# Fitting a nanobody to dTDP-4-dehydrorhamnose 3,5-epimerase

A polar protein surface is a demanding partner, because each charged or hydroxyl group that a binder covers gives up water and needs something in return. The site considered here, on dTDP-4-dehydrorhamnose 3,5-epimerase, mixes basic and acidic side chains with serines, tyrosines and a little aliphatic surface. The binder is a nanobody (VHH). All structures here are computed, as is every judgement that a mutation strengthens, weakens or maintains binding.

Target sequence: MNIIKTEIPDVLIFEPKVFGDDRGFFMESFNQRIFNEAVGKEVNFIQDNHSKSSKNVLRGLHYQLQPYAQGKLVRCVVGEVFDVAVDIRKDSPNYGKWVGVHLSAENKKQLWIPEGFAHGFYVLSDTAEFVYKTTNYYSPEHERSILWSDSELNIEWPVSPDCSPSLSSKDLAGKAFKDSDY

Starting nanobody: QVQLVESGGGSVQAGGSLRLSCAASGTTGRITAMGWFRQAPGKEREGVAALETDRGDTYYADSVKGRFTVSLDNAKNTVYLQMNSLKPEDTALYYCAADIERPGMSPEDFDQQYWGQGTQVTVSA

A model of the two together, with the target as the first chain:
Amino acid sequence: MNIIKTEIPDVLIFEPKVFGDDRGFFMESFNQRIFNEAVGKEVNFIQDNHSKSSKNVLRGLHYQLQPYAQGKLVRCVVGEVFDVAVDIRKDSPNYGKWVGVHLSAENKKQLWIPEGFAHGFYVLSDTAEFVYKTTNYYSPEHERSILWSDSELNIEWPVSPDCSPSLSSKDLAGKAFKDSDY
Amino acid sequence: QVQLVESGGGSVQAGGSLRLSCAASGTTGRITAMGWFRQAPGKEREGVAALETDRGDTYYADSVKGRFTVSLDNAKNTVYLQMNSLKPEDTALYYCAADIERPGMSPEDFDQQYWGQGTQVTVSA
């Protein structure tokens, strides 16, 4: 397992070691001891999610309010996405900064997104299957959306100039970053 | 079955007004947001206006800000789009969409989205 620090030190990229031959490949996609050592604390994942999205779909930016805040370990198992984490912790030296990472079936990268971050992704391939572990249960009453195109965040989504991303009505009506209530 | 039925489309001269409505029926879950999208000939579908149901947060495309107003009647599961000061550039097929929380599921980021058939708006110069 290779661990890469991003420009926001709490956000980590995990690269599994892949073993393969003509028959296929093997990787240890999650190891609790290695993960806890890399993060520097005990992290307990209690829910796993799996989604499929078509090309040009954009989901996010999502977070849950305390006490239902979620840390997420995310990966793409089919296709490719541009995955984004935004630091929304008001006391953080990185407040309002973001990290974007290409996650794909080919590169097998995983992104650790701690509690206190908003998360979103944009589908680059014809389809993408996105799998992730969370540190807390989904709570609809605590879920919030920040606008994907917020001008203060200025996220550099790899959207073609000729295209508008496909968003849900909820995500289209996301709140301005400055008005978020984390 | 969830159905979204749009009404209120038609032809109008530039500077005129139209009011679109969209009623959602057959819902098996909670509507979390409703919105309006449009597609002009030869263009991609774009978001026009949307409203989140709990807090009332709204979205408007830059091209319609100050001219269009989205509103929601939660009791009737009906979203409205008041379109004032219409321009020929507003000519498009207008679609209603609803995001519905799936019953018995807790999928972050994945409310099921339902679409209407669309209603044509034509603005003549």

Residues are numbered sequentially along each chain, not by an antibody convention. In the starting model, the binder's CDR1, CDR2 and framework F37 gather around the target's helical S169, K170, L172 and A173. CDR3 touches this segment too, and extends to target R59, H62, K72 and Y138. Each trial mutates the best design so far, called the parent sequence.

## L51Q

When introduced into this binder, L51Q is predicted to leave binding about the same. L51 in CDR2 only grazes target A173, and glutamine makes no lasting contact, so the position probably contributes little. Binder D109 gains a backbone hydrogen bond with target E143, to no evident benefit. The parent sequence stands.

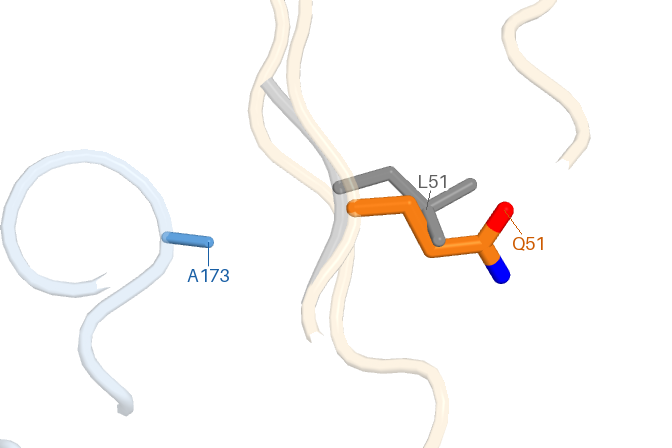
L51Q beside target A173, with the old side chain gray, the new one orange and target residues blue. Here and below, any dashes link polar atoms that lie close in one sampled model; only those that persist from model to model count as bonds in the text.

## D99N and E108K

The predicted binding verdict for D99N with E108K is steady, although the pose changes. In CDR3, D99 rests against target S168 and S169 and hydrogen-bonds to the backbone of S169 and K170. The similarly sized N99 instead bonds to target S169 and the L167 backbone. Reversing the charge at binder position 108 removes a salt bridge to target K72 and contact with Y138. The new pose may compensate for these losses. Neither mutation is kept.

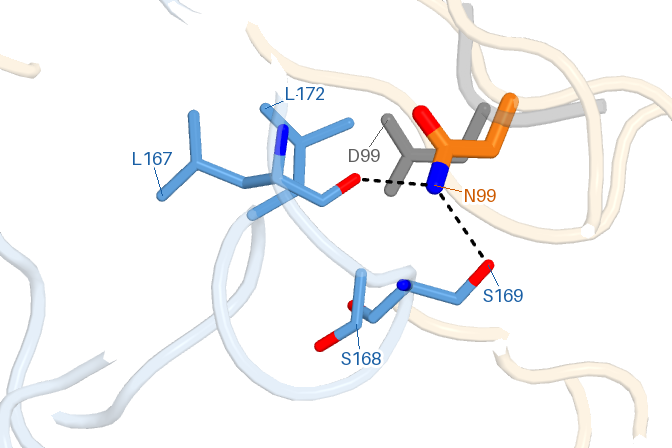
D99N near target L167, S168, S169 and L172, with the old binder laid onto the new pose.

## Y59L and D111F

According to the prediction, the Y59L/D111F variant binds far worse than the parent sequence, and it is dropped. In the parent, Y59 of CDR2 covers target L172 and A173, while D111 of CDR3 forms a salt bridge with target K170. The variant cannot be placed with confidence. Losing the aromatic ring, the charge or both could be responsible.

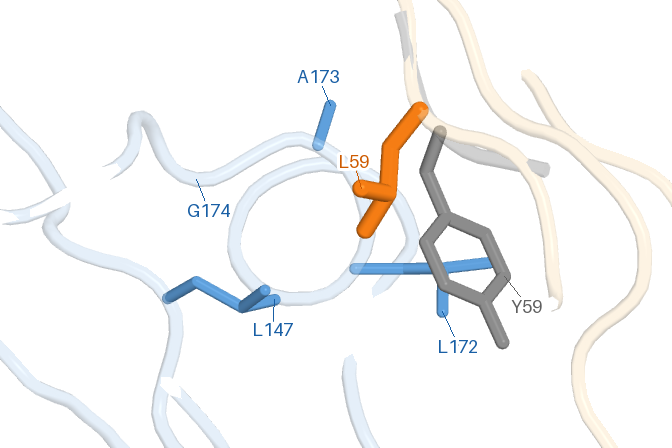
Y59L with target L147, L172, A173 and G174.

## A33G

Introducing A33G improves predicted binding, and the variant becomes the parent sequence. A33 in CDR1 lies against target S169 and K170, which glycine only brushes. Meanwhile, binder P107 gains contact with target Y138, and binder E108 with target Y132. Removing the methyl group may give the helix room or free the loop backbone, letting CDR3 settle more favorably.

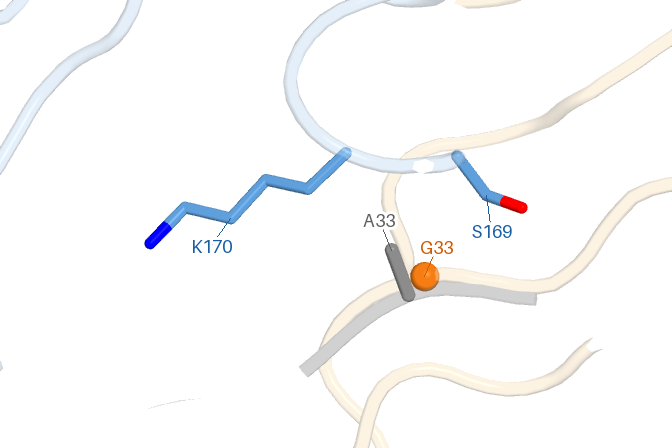
A33G next to target S169 and K170.

## G33R and R55T

For G33R with R55T, the computed verdict is much weaker binding, and both are discarded. No reliable pose emerges. Arginine at position 33 would bring bulk and positive charge toward target K170, where even a methyl group appears unhelpful. Threonine replaces R55 of CDR2, which touches target R144 despite their like charges. Crowding at 33 is a plausible cause, but the pair does not isolate it.

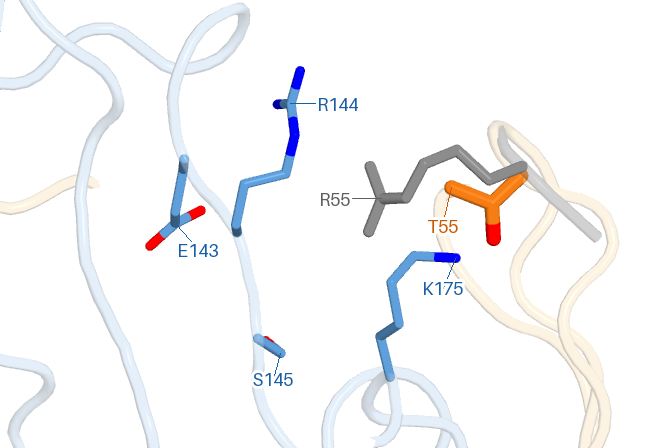
R55T near target E143, R144, S145 and K175, with the variant laid onto the earlier design's pose.

## E101R and S106T

The E101R/S106T variant is predicted to bind better and becomes the parent sequence. In CDR3, E101 simply rests on target P140. R101 forms a salt bridge with target E143 and both contacts and hydrogen-bonds to Y138, though it also approaches the positive K170. T106 skims target Y138, where serine had no stable contact. Binder E108 pairs with target K72, while binder D111 loses its bridge to K170. Matching a cation to E143 is the likeliest source of the gain, although threonine may contribute.

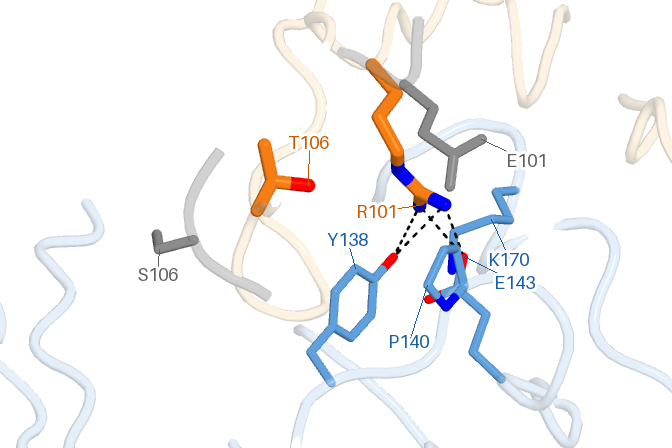
E101R and S106T with target Y138, P140, E143 and K170.

## A50F and D99E

Together, A50F and D99E severely impair predicted binding and are not kept. F50 in CDR2 contacts target S169, as alanine did, but with much more bulk. E99 keeps its hydrogen bond to the target's S169 backbone and loses the one to K170. An extra methylene may misalign the carboxylate, or the phenyl ring may crowd the helix.

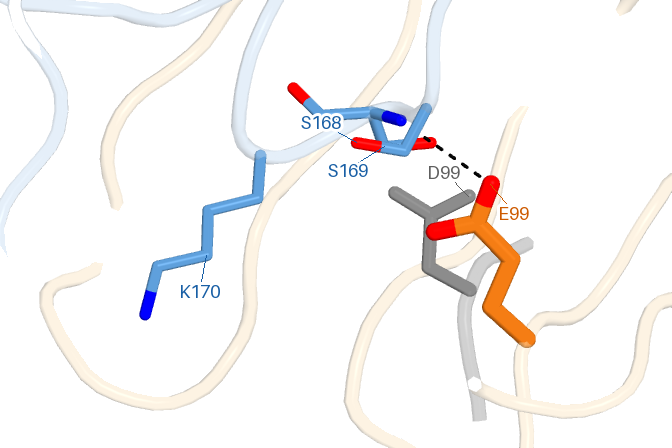
D99E beside target S168, S169 and K170.

## D109L

The predicted verdict for D109L is weaker binding, so the parent sequence stays. D109 in CDR3 lies against target H62 and hydrogen-bonds to it, while its backbone bonds to target R59. Leucine holds no lasting contact, presumably because a hydrocarbon side chain cannot satisfy these polar neighbors.

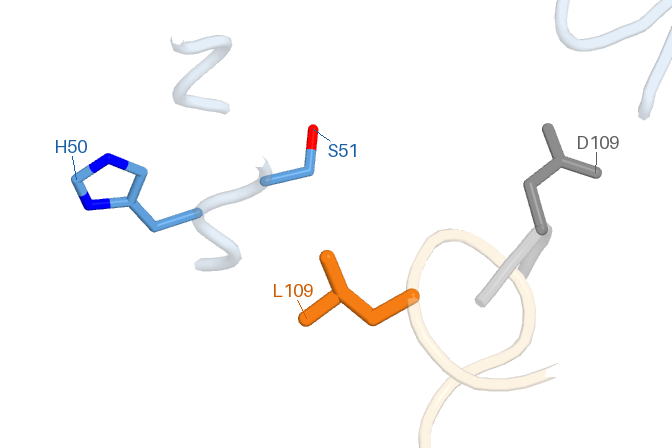
D109L with target H50 and S51, the old binder laid onto the new pose.

## D109Q

According to the prediction, D109Q also binds worse than the parent sequence and is set aside. Glutamine makes only glancing contact with target R59, H62 and Y132, and the aspartate's hydrogen bonds are gone. Polarity alone thus seems insufficient: the position probably favors aspartate's short reach, its charge or both.

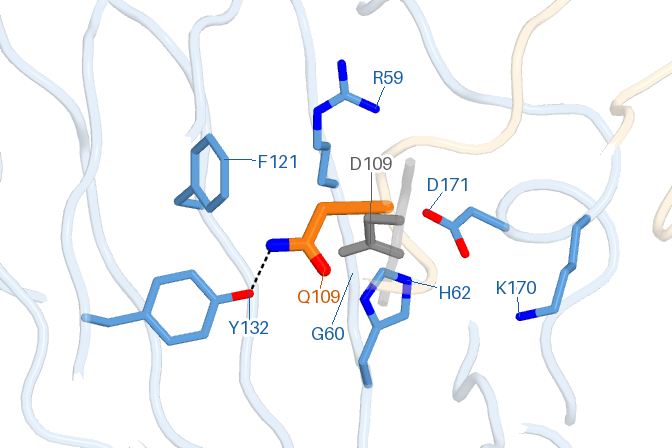
D109Q among target R59, G60, H62, F121, Y132, K170 and D171.

## D99R

In this binder, D99R is predicted to weaken binding sharply, and it is rejected. The model finds no dependable pose. Aspartate can accept hydrogen bonds from the backbone NH groups of target S169 and K170. Arginine is a long, positive donor, and probably suits neither that backbone nor the nearby lysine.

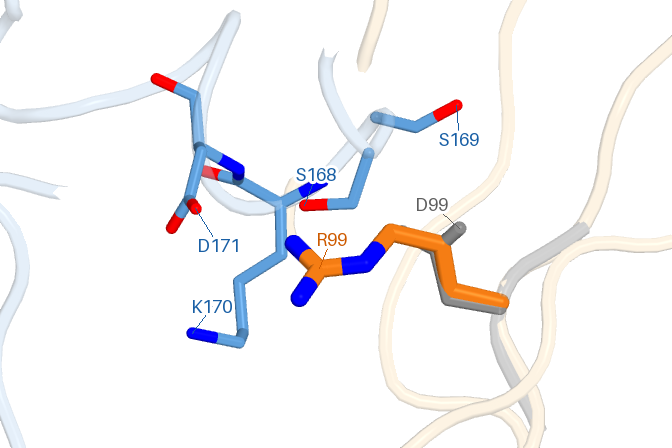
D99R near target S168, S169, K170 and D171, with the variant laid onto the earlier design's pose.

## D99Y

The computed verdict for D99Y is far weaker binding, again without a trustworthy pose, and D99 stays. Tyrosine is neutral, so charge repulsion cannot explain every loss here. Only the similarly sized asparagine was tolerated, alongside another mutation and in a different pose. This suggests that a compact hydrogen-bonding group best fits the start of the target helix.

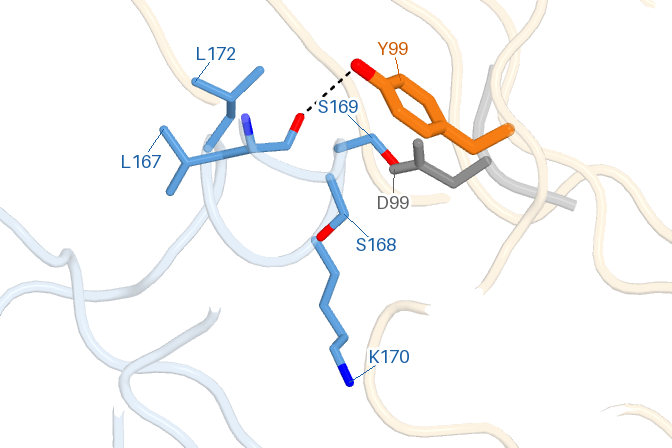
D99Y with target L167, S168, S169, K170 and L172.

## P107S and F110D

The P107S/F110D variant is predicted to bind far better and becomes the parent sequence. In CDR3, P107 only grazes target N49 and Y138, whereas S107 hydrogen-bonds to target Y132. F110 lay against target S51 and R59, but D110 has no stable partner.

Other binder residues shift as well. The T106 backbone bonds to target Q47, D111 forms a salt bridge with target R59, and R101 contacts target P140 and is no longer close to K170. Removing a rigid proline and a bulky ring may let the loop adopt a better-fitting shape, though their shares cannot be separated.

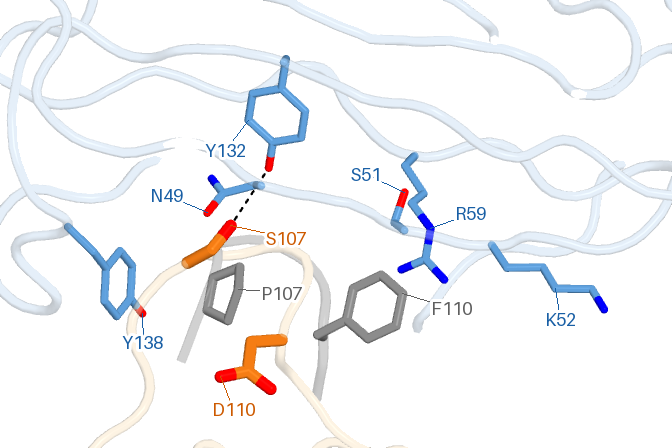
P107S and F110D with target N49, S51, K52, R59, Y132 and Y138.

## M34I and R55Q

Introducing M34I and R55Q has little effect on predicted binding, and the parent sequence is retained. Position 34 in CDR1 brushes target S169 with either side chain. Q55 keeps contact with target R144 without the like-charge pairing, while binder A50 loses contact with S169. The apparent repulsion may cost little, or its relief may be offset.

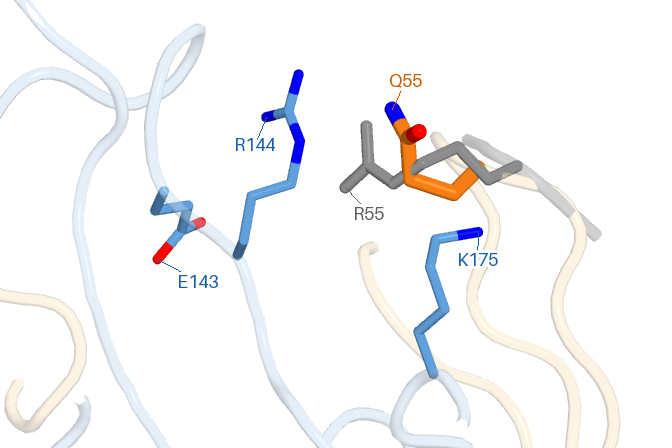
R55Q near target E143, R144 and K175.

## E108S

The predicted verdict for E108S is weaker binding, and it is not adopted. E108 now lies against target H62 and pairs with K72, whereas serine only skims target H62, Y138 and E143. Binder M105 loses contact with Y138, and binder D111 its bridge to R59. Binder R101 gains contact with Y138 but nears K170 again, and binder D109 comes to rest on R59. The glutamate appears to anchor this loop arrangement, even though the earlier E108K variant, in another pose, managed without it.

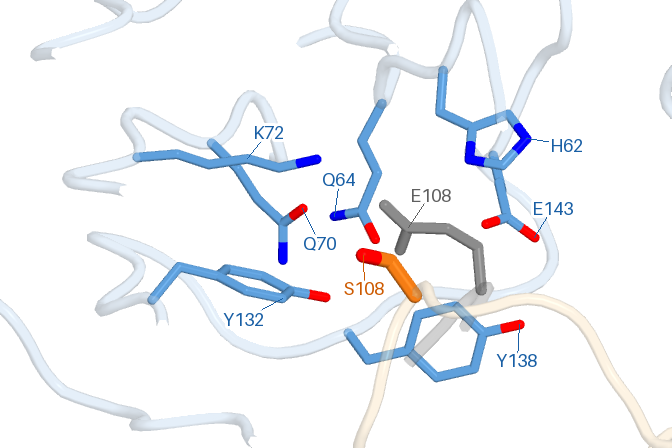
E108S among target H62, Q64, Q70, K72, Y132, Y138 and E143.

## Y59L and E108I

According to the prediction, Y59L with E108I binds worse than the parent sequence, which is kept. L59 still touches target L172 but trades A173 for L147. I108 contacts target H62 and E143 yet cannot pair with K72. Elsewhere in the binder, E44 bonds to the target's S164 backbone, A50 moves from target S169 to A173, and R55 approaches the like-charged target K170. The missing salt bridge could explain the loss, as with serine, but Y59L may share responsibility.

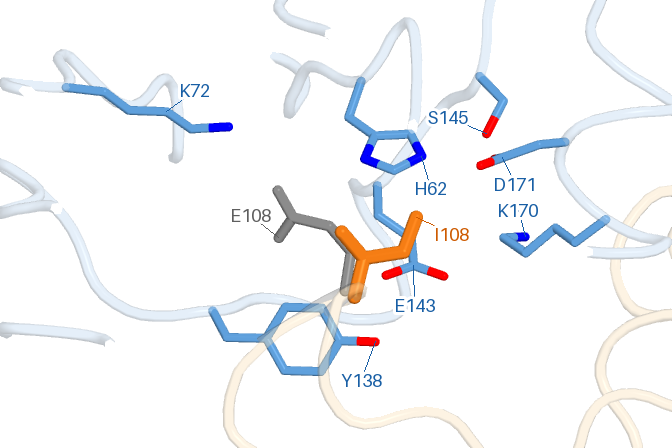
E108I with target H62, K72, Y138, E143, S145, K170 and D171.

## M105F and S107P

When introduced together, M105F and S107P greatly impair predicted binding, and neither is retained. M105 in CDR3 rests on target Y138, but phenylalanine finds no lasting contact. Proline removes the hydrogen bond from position 107 to target Y132. Binder T106 and E108 now touch Y138, but the bonds from binder T106, D109 and D111 to target Q47, Y132 and R59, respectively, disappear, and binder R101 nears target K170. This partly undoes the network seen with P107S/F110D, suggesting that serine supports it, although M105F prevents a clean attribution.

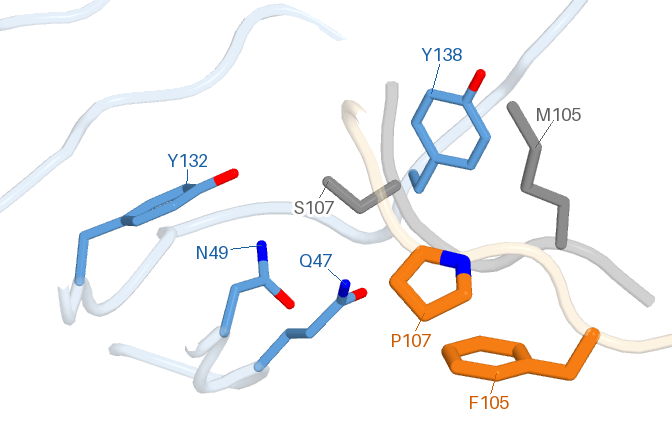
S107P and M105F with target Q47, N49, Y132 and Y138.

## The resulting design and the demands of the site

The best design carries A33G, E101R, S106T, P107S and F110D. It is predicted to bind far better than the starting nanobody, with a confidently modelled interface.

Final sequence: QVQLVESGGGSVQAGGSLRLSCAASGTTGRITGMGWFRQAPGKEREGVAALETDRGDTYYADSVKGRFTVSLDNAKNTVYLQMNSLKPEDTALYYCAADIRRPGMTSEDDDQQYWGQGTQVTVSA

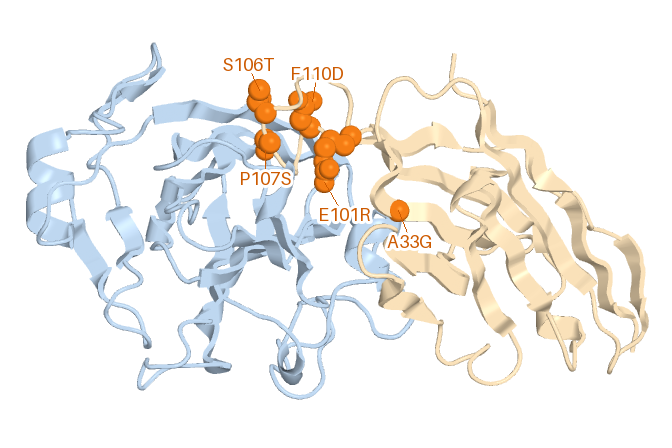
The whole final complex, with the target pale blue, the binder pale orange and side chains that differ from the start as orange spheres.

At the target helix, the predictions favor small binder residues: glycine at 33 and aspartate at 99, which bonds to the S169 and K170 backbone. Binder G35 and A50 also meet target S169, binder F37 and Y59 cover target L172, and binder D57 pairs with target K175, although these roles were not tested individually.

Across the rest of the site, they favor a polar CDR3 with matched charges: R101 for target E143 and Y138, E108 for target K72, and D111 for target R59. Binder S107 and D109 hydrogen-bond to target Y132, the T106 backbone reaches target Q47, and M105 rests on target Y138. Binder positions 34, 51 and 55 appear more permissive.

The predictions argue against longer or bulkier residues at 99, leucine or glutamine at 109, and an uncharged residue at 108 in the final pose. With less certainty, because the mutations came in pairs, they also disfavor bulk at 33 and 50, proline at 107, and phenylalanine at 105, 110 or 111.